# Mutations at the interface between a nanobody and cold shock protein CspA

Target, the bacterial cold shock protein CspA: MAIGTVKWFNPVKGFGFITPDEGGSDAFVHISAVERAGLSTLQEGQRVNYELQPGRNGKSSAENLSVSE

Starting nanobody (VHH): QVQLVESGGALVQPGGSLRLSCAASGRTDDTVIMRWYRQAPGKEREWVAYIDLITDKPLYEDSVKGRFTISRDDARNTVYLQMNSLKPEDTAVYYCAAEGGGSKYSPTYWGQGTQVTVSS

Computed backbone of the complex, before any changes:
């Protein structure tokens, strides 16, 4: 389980990025993961818990989101 | 900065199959999502299929589930749409689109489209 801060999220395009507290590359987050968490969108600066999943080409994604704080 | 070229559209009989290709060039390393849309004459463009280029997770519009498969070939910077069990209702110009992840304001890049016609 990781903790991070929403860098930005675009609900029209359906994706955004989370800046991890522990550093490293930003984590990609798709709107489907946001909806599964019971949320309609994410706000820049929002604190979230998530599972970091390794992705292709050295990129990572966030799953199993929940609001932190 | 991303150029997209669709190909593979053709005339086919109902029940037939086609594979569409969307070849991407330019600065493709920022692309995070590829989508297929289609537009029939006199109708609005509608979403068909989606692939998340980070996780390879696909999503499909309900009317094409089980018949269409989106996939990709990283080595060729190409996304495919395999269309099986084609119906006359699938007749449209098919477009691919790419979404960049550089900022929330990054533009959507569109191809010029490829014509698919399903008719007896």

The site lay mainly on the β-strands of CspA, where Trp8, Phe15, Phe17, Phe28 and His30 formed an aromatic surface bordered by Lys13, Arg36, Arg56 and Lys59. The nanobody's CDR1 rested on target Phe15 and Phe28, CDR2 reached Phe28, His30 and Arg56, and CDR3 met the region around Trp8 and Lys13. Residues are numbered sequentially along each chain, without an antibody numbering scheme.

All structures and effects described here are computed predictions, plausible but unverified by measurement. Each variant was made from, and compared with, the best design at that point, termed the current lead.

## T55Q

Thr55 in CDR2, which only grazed target Ser61, was replaced by glutamine. According to the structural model, T55Q increased binding to the target, and the variant became the current lead. Gln55 packed against Ser61 and hydrogen-bonded to the backbone of target Gln53 and Pro54. Its longer side chain probably brought a polar group to partners that threonine could not reach.

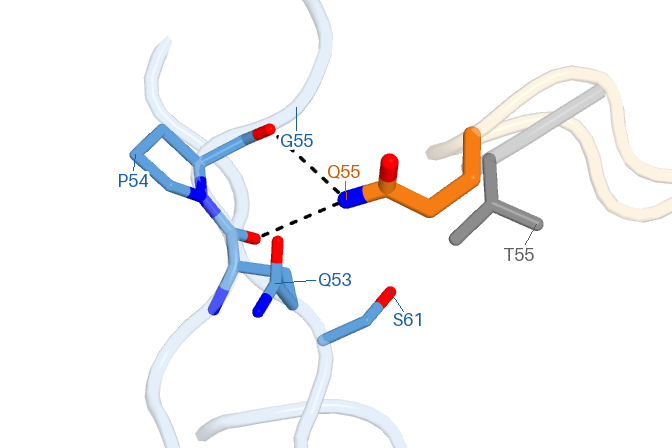
T55Q with target Gln53, Pro54, Gly55 and Ser61; close-ups show the old side chain in gray, the new in orange and target residues in blue. Only one of the repeated predictions is pictured each time, with dashes for its possible hydrogen bonds; the description keeps to bonds found in a majority of the models.

## G100E

Gly100 in CDR3, in marginal contact with target Phe15, was changed to glutamate. The variant was expected to bind about as well as the current lead and was not retained. Glu100 touched Phe15 just as lightly, and its charge apparently found no partner, although binder Gln55 gained a hydrogen bond to target Ser61.

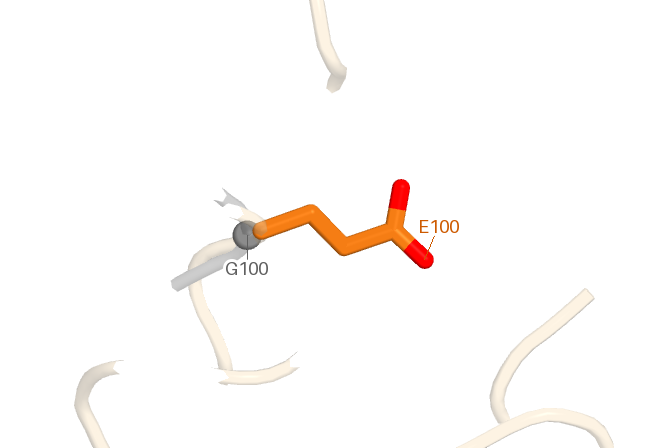
G100E, with no target residue near enough to be drawn.

## D52L

Leucine replaced Asp52, a CDR2 residue lying against target Phe28. Predicted binding improved greatly, and D52L was carried forward with T55Q.

Leu52 packed against target His30, while binder Gln55 settled onto Phe28 and gave up its hydrogen bonds to the target backbone. Binder Lys57 lost its salt bridge to target Glu63 and lay near target Arg36. A large gain despite these losses suggested that burying a carboxylate beside aromatic rings had been costly. Aspartate must shed tightly held water to occupy such a place, whereas leucine benefits from burial.

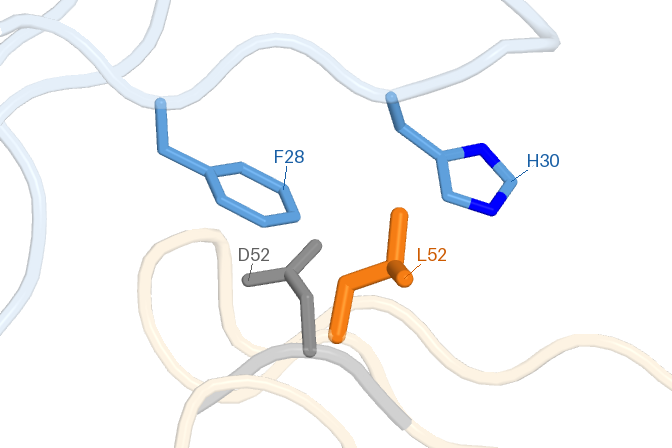
D52L beside target Phe28 and His30.

## V32F

Val32 in CDR1, which rested on target Phe15 and Phe28, was mutated to phenylalanine. In the model, V32F decreased binding, so valine was kept. Phe32 contacted target Phe17 and Phe28 but no longer Phe15, and binder Asp56 formed a salt bridge with target Arg56. Although aromatic rings often pair well, this one probably fitted poorly in the space that valine had filled.

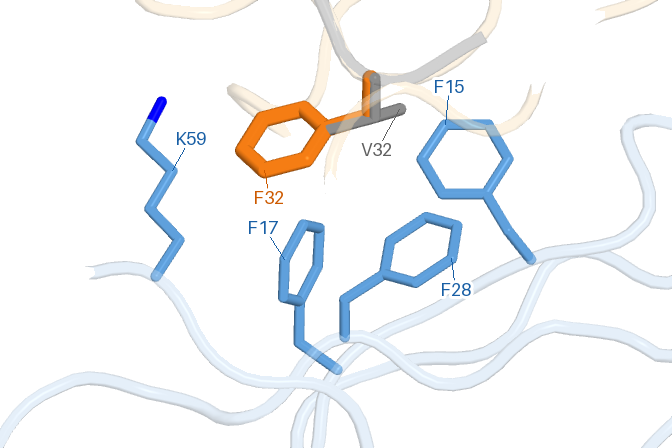
V32F with target Phe15, Phe17, Phe28 and Lys59.

## P107G

Pro107 in CDR3, which brushed target Lys13, became glycine. This variant was predicted to bind less tightly than the current lead and was set aside. The faint contact with Lys13 persisted and binder Asp56 again paired with target Arg56, so the contacts did not explain the loss. Proline restricts the backbone, and glycine may have left the loop more costly to order.

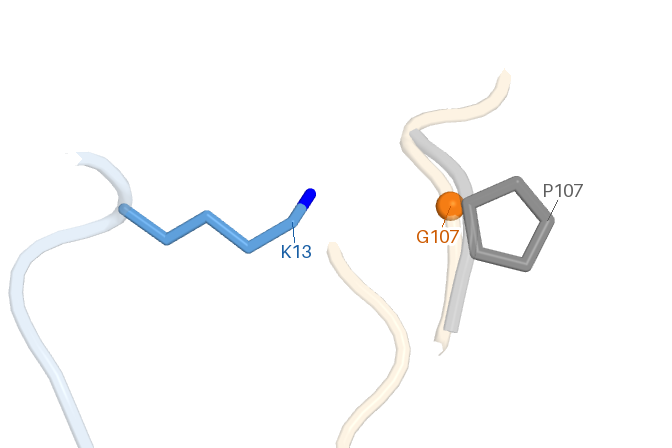
P107G near target Lys13.

## S106M

Methionine replaced Ser106 in CDR3, whose backbone hydrogen-bonded to target Lys13. Modelled binding remained comparable, and serine stayed. Met106 made the same bond and added no contact, consistent with an interaction that depended on the main chain.

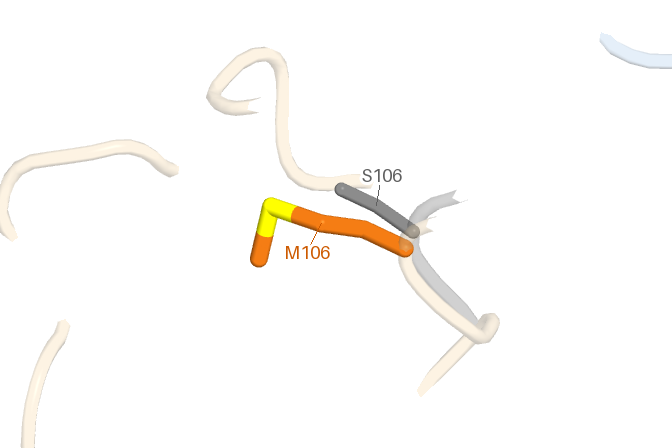
S106M, with no target residue within drawing distance.

## V32L

Binder Val32, seated on target Phe15 and Phe28, was lengthened to leucine. According to the model, V32L sharply decreased binding, and it was discarded. Leu32 kept both contacts and also reached target Phe17, showing that more contacts need not mean a better fit. Its extra length and different branching may have disturbed the seating of CDR1.

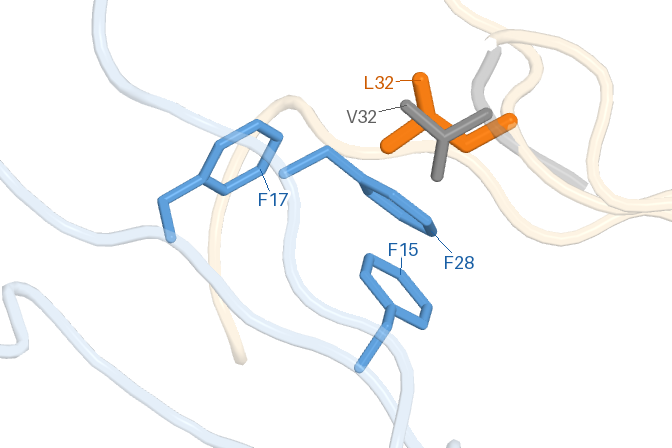
V32L against target Phe15, Phe17 and Phe28.

## D29F

Asp29 in CDR1, which made a backbone hydrogen bond to target Lys59, was changed to phenylalanine. The variant was expected to match the current lead in binding and was not adopted. Phe29 had no persistent contact with the target, while binder Asp56 gained its salt bridge to target Arg56. The lost hydrogen bond was probably either minor or compensated.

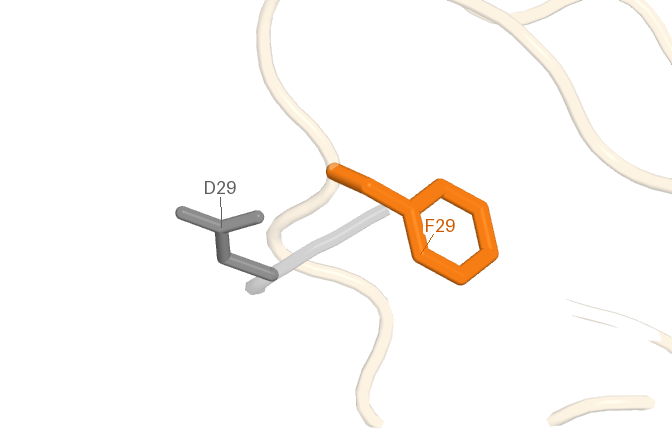
D29F, with no target residue close enough to appear.

## D29Y

Binder Asp29, with its main-chain bond to target Lys59, was next replaced by tyrosine. Computed binding remained similar, leaving the lead unchanged. Tyr29 preserved the bond and packed against Lys59, apparently to little benefit. The salt bridge from binder Asp56 to target Arg56 also appeared, but its recurrence after unrelated mutations suggested a fluctuating contact.

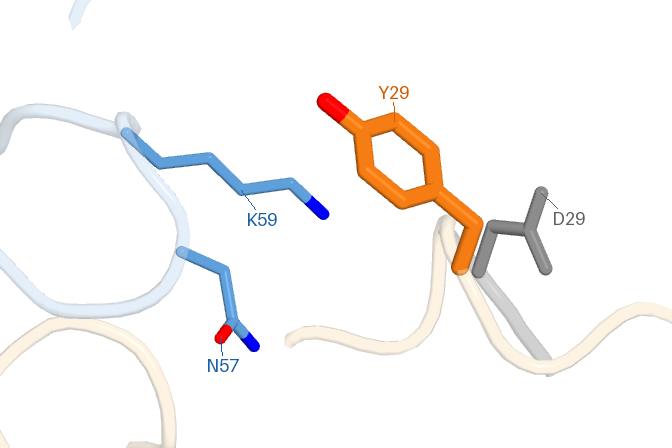
D29Y with target Asn57 and Lys59.

## Y50S

Tyr50 in CDR2, which leaned on target His30 in the current lead, was shortened to serine. The model indicated that Y50S increased binding, and the mutation joined T55Q and D52L in the lead.

Ser50 made no lasting target contact, but Thr108 in CDR3 gained a hydrogen bond to target Lys13. With binder Leu52 already against His30, the tyrosine ring may have been superfluous, and its removal may have let the nanobody settle more favorably.

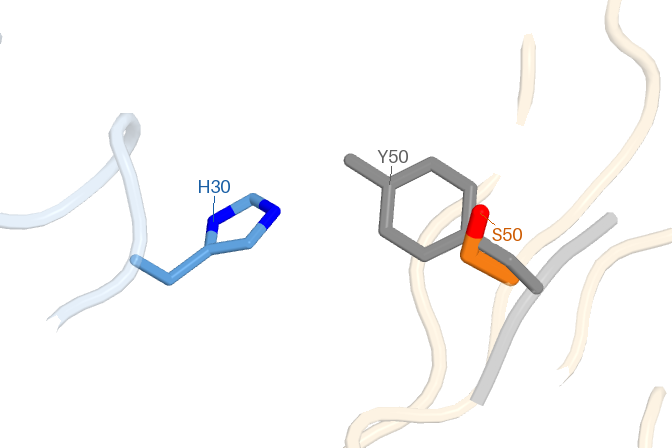
Y50S beside target His30.

## K57W

Lys57 in CDR2, whose positive charge lay close to that of target Arg36, was mutated to tryptophan. The variant was predicted to bind as well as the current lead and was not taken further. Trp57 only skimmed target Arg36 and Glu63, while binder Gln55 gained a hydrogen bond to Glu63. Since removing the charge brought no net gain, the repulsion was probably mild.

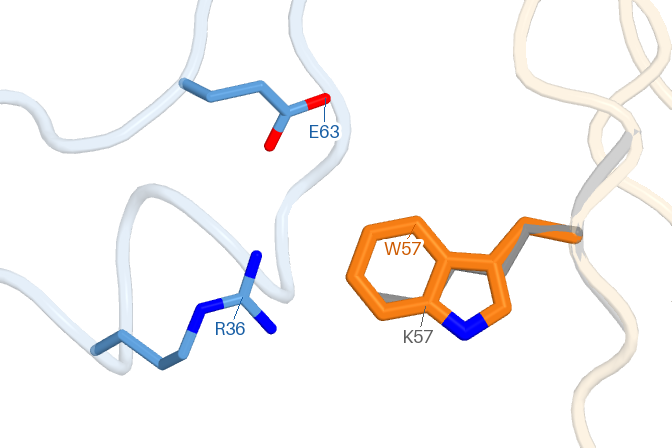
K57W with target Arg36 and Glu63.

## K104F

Phenylalanine replaced Lys104, a CDR3 residue lying along target Trp8. Predicted binding stayed comparable, and lysine was retained. Phe104 packed against target Trp8, Phe9 and Asn10 and made a backbone hydrogen bond to Asn10, but binder Thr108 lost its bond to target Lys13. These changes may have offset one another.

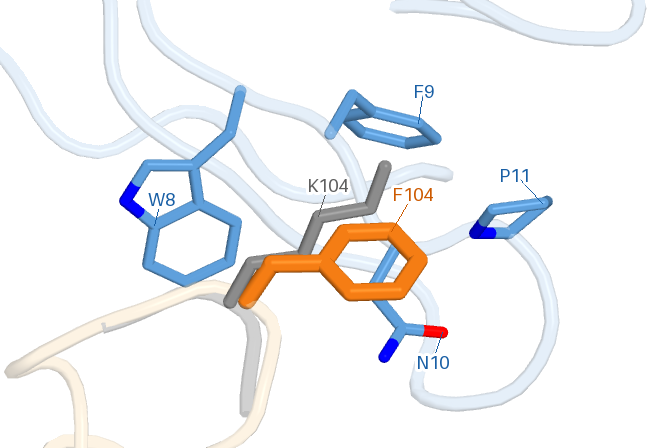
K104F with target Trp8, Phe9, Asn10 and Pro11.

## V32N

Binder Val32, in contact with target Phe15 and Phe28, was exchanged for asparagine. In the structural model, V32N greatly decreased binding, and it was rejected. Asn32 touched the same rings, but probably buried a polar amide without a hydrogen-bonding partner on the target. Together with V32F and V32L, this suggested a need for both valine's shape and its nonpolar character. Size alone could not explain the series, as phenylalanine was less harmful than leucine.

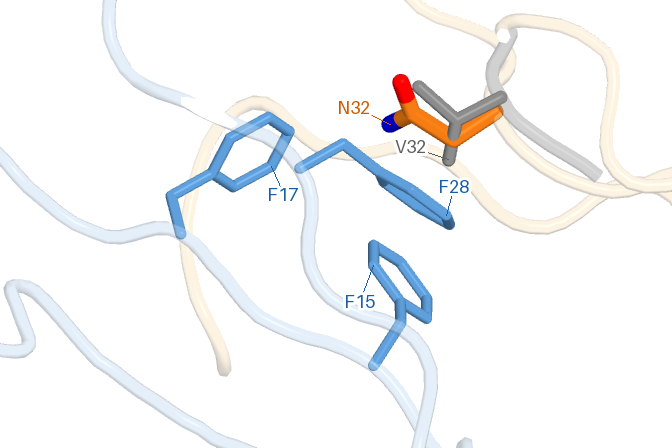
V32N against target Phe15, Phe17 and Phe28.

## Y105N

Tyr105 in CDR3, which had no stable contact with the target, became asparagine. The variant was expected to bind about as tightly as the current lead, which was kept. Asn105 lightly touched target Asn10, and binder Lys104 also came to rest on that residue. The tyrosine ring thus seemed to contribute little to the interface.

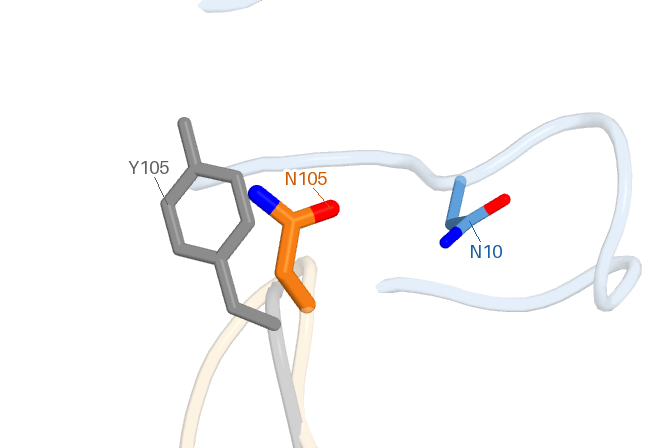
Y105N near target Asn10.

## G100E in the presence of Y50S

Binder Gly100, still just touching target Phe15, was again changed to glutamate, now in the lead containing Ser50. Modelled binding remained comparable, and glycine stayed. Glu100 made only the same glancing contact, and the bond from binder Thr108 to target Lys13 disappeared. Its loss without evident cost suggested that this bond did not by itself explain the benefit of Y50S.

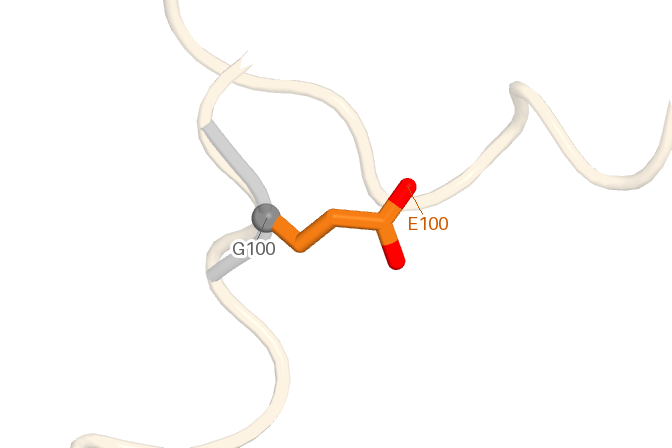
G100E in the Ser50 background, with no target residue near enough to be shown.

## D29F in the presence of Y50S

Binder Asp29, bonded through its backbone to target Lys59, was again mutated to phenylalanine. According to the model, binding was essentially unaffected, and the mutation was not kept. This time Phe29 retained the bond and packed against Lys59, while binder Thr108 lost its bond to target Lys13. As before, an aromatic ring here appeared to offer no net advantage.

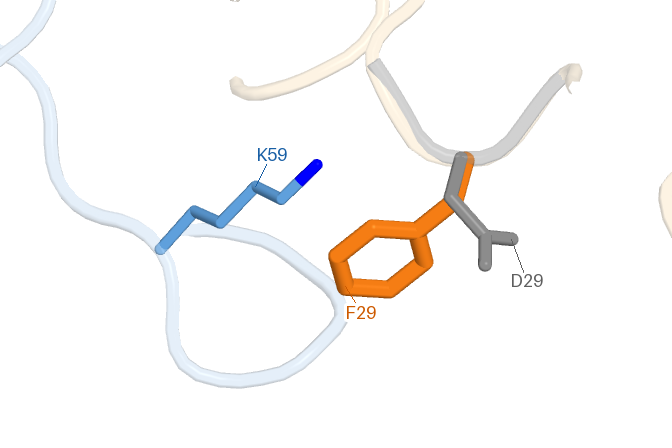
D29F in the Ser50 background, beside target Lys59.

## K57R

Binder Lys57, near the similarly charged target Arg36, was replaced by arginine. The variant was predicted to bind about as well as the current lead and did not displace it. Arg57 formed a salt bridge with target Glu63 but remained close to Arg36. With lysine, tryptophan and arginine faring alike, this region of mixed charge seemed to discriminate little among them.

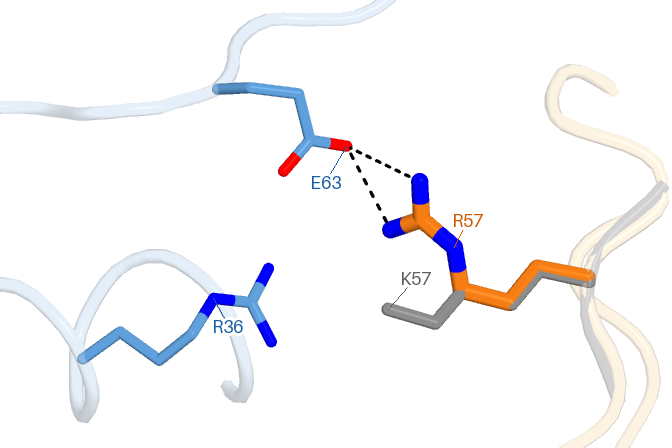
K57R with target Arg36 and Glu63.

## Y50S, D52L and T55Q combined

The best design overall carried Y50S, D52L and T55Q, all in CDR2. It was predicted to bind far better than the starting nanobody, and its interface was modelled with confidence.

Its sequence: QVQLVESGGALVQPGGSLRLSCAASGRTDDTVIMRWYRQAPGKEREWVASILLIQDKPLYEDSVKGRFTISRDDARNTVYLQMNSLKPEDTAVYYCAAEGGGSKYSPTYWGQGTQVTVSS

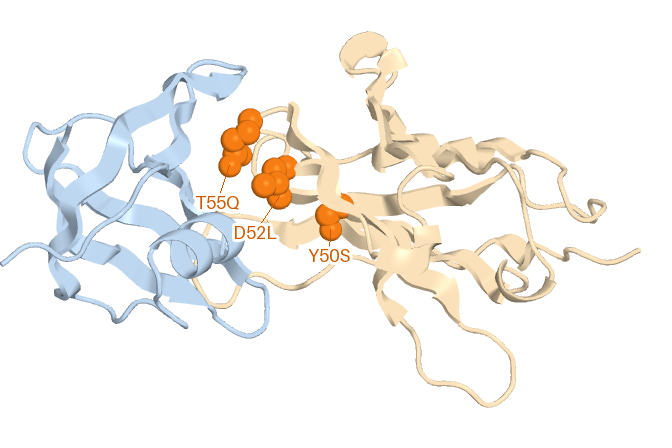
The whole complex, with CspA in pale blue, the nanobody in pale orange and the side chains changed by Y50S, D52L and T55Q as orange spheres.

The predictions favored closely fitting aliphatic side chains over the aromatic face of CspA. Binder Val32 and Ile33 covered target Phe15 and Phe28, Leu52 met His30, and Ile54 packed against Phe28, Lys59 and Ser60 while pairing backbones with Arg56. Alongside this core, glutamine was preferred at binder position 55 and, with Leu52 present, the small serine at position 50.

Polar contacts secured the basic rim. Binder Glu99 and Asp74 formed salt bridges with target Lys13 and Arg56, respectively, and binder Arg35, Ser106 and Thr108 hydrogen-bonded to Lys13. Of these core and rim positions, 33, 35, 54, 74, 99 and 108 were never mutated, so their roles were inferred from contacts alone.

The predictions disfavored aspartate at binder position 52, larger or polar replacements for Val32, and glycine in place of Pro107, while new aromatic rings at positions 29, 57 and 104 brought no clear benefit. Overall, they favored a nonpolar, uncrowded fit at the center of the site over additional contacts at its edges.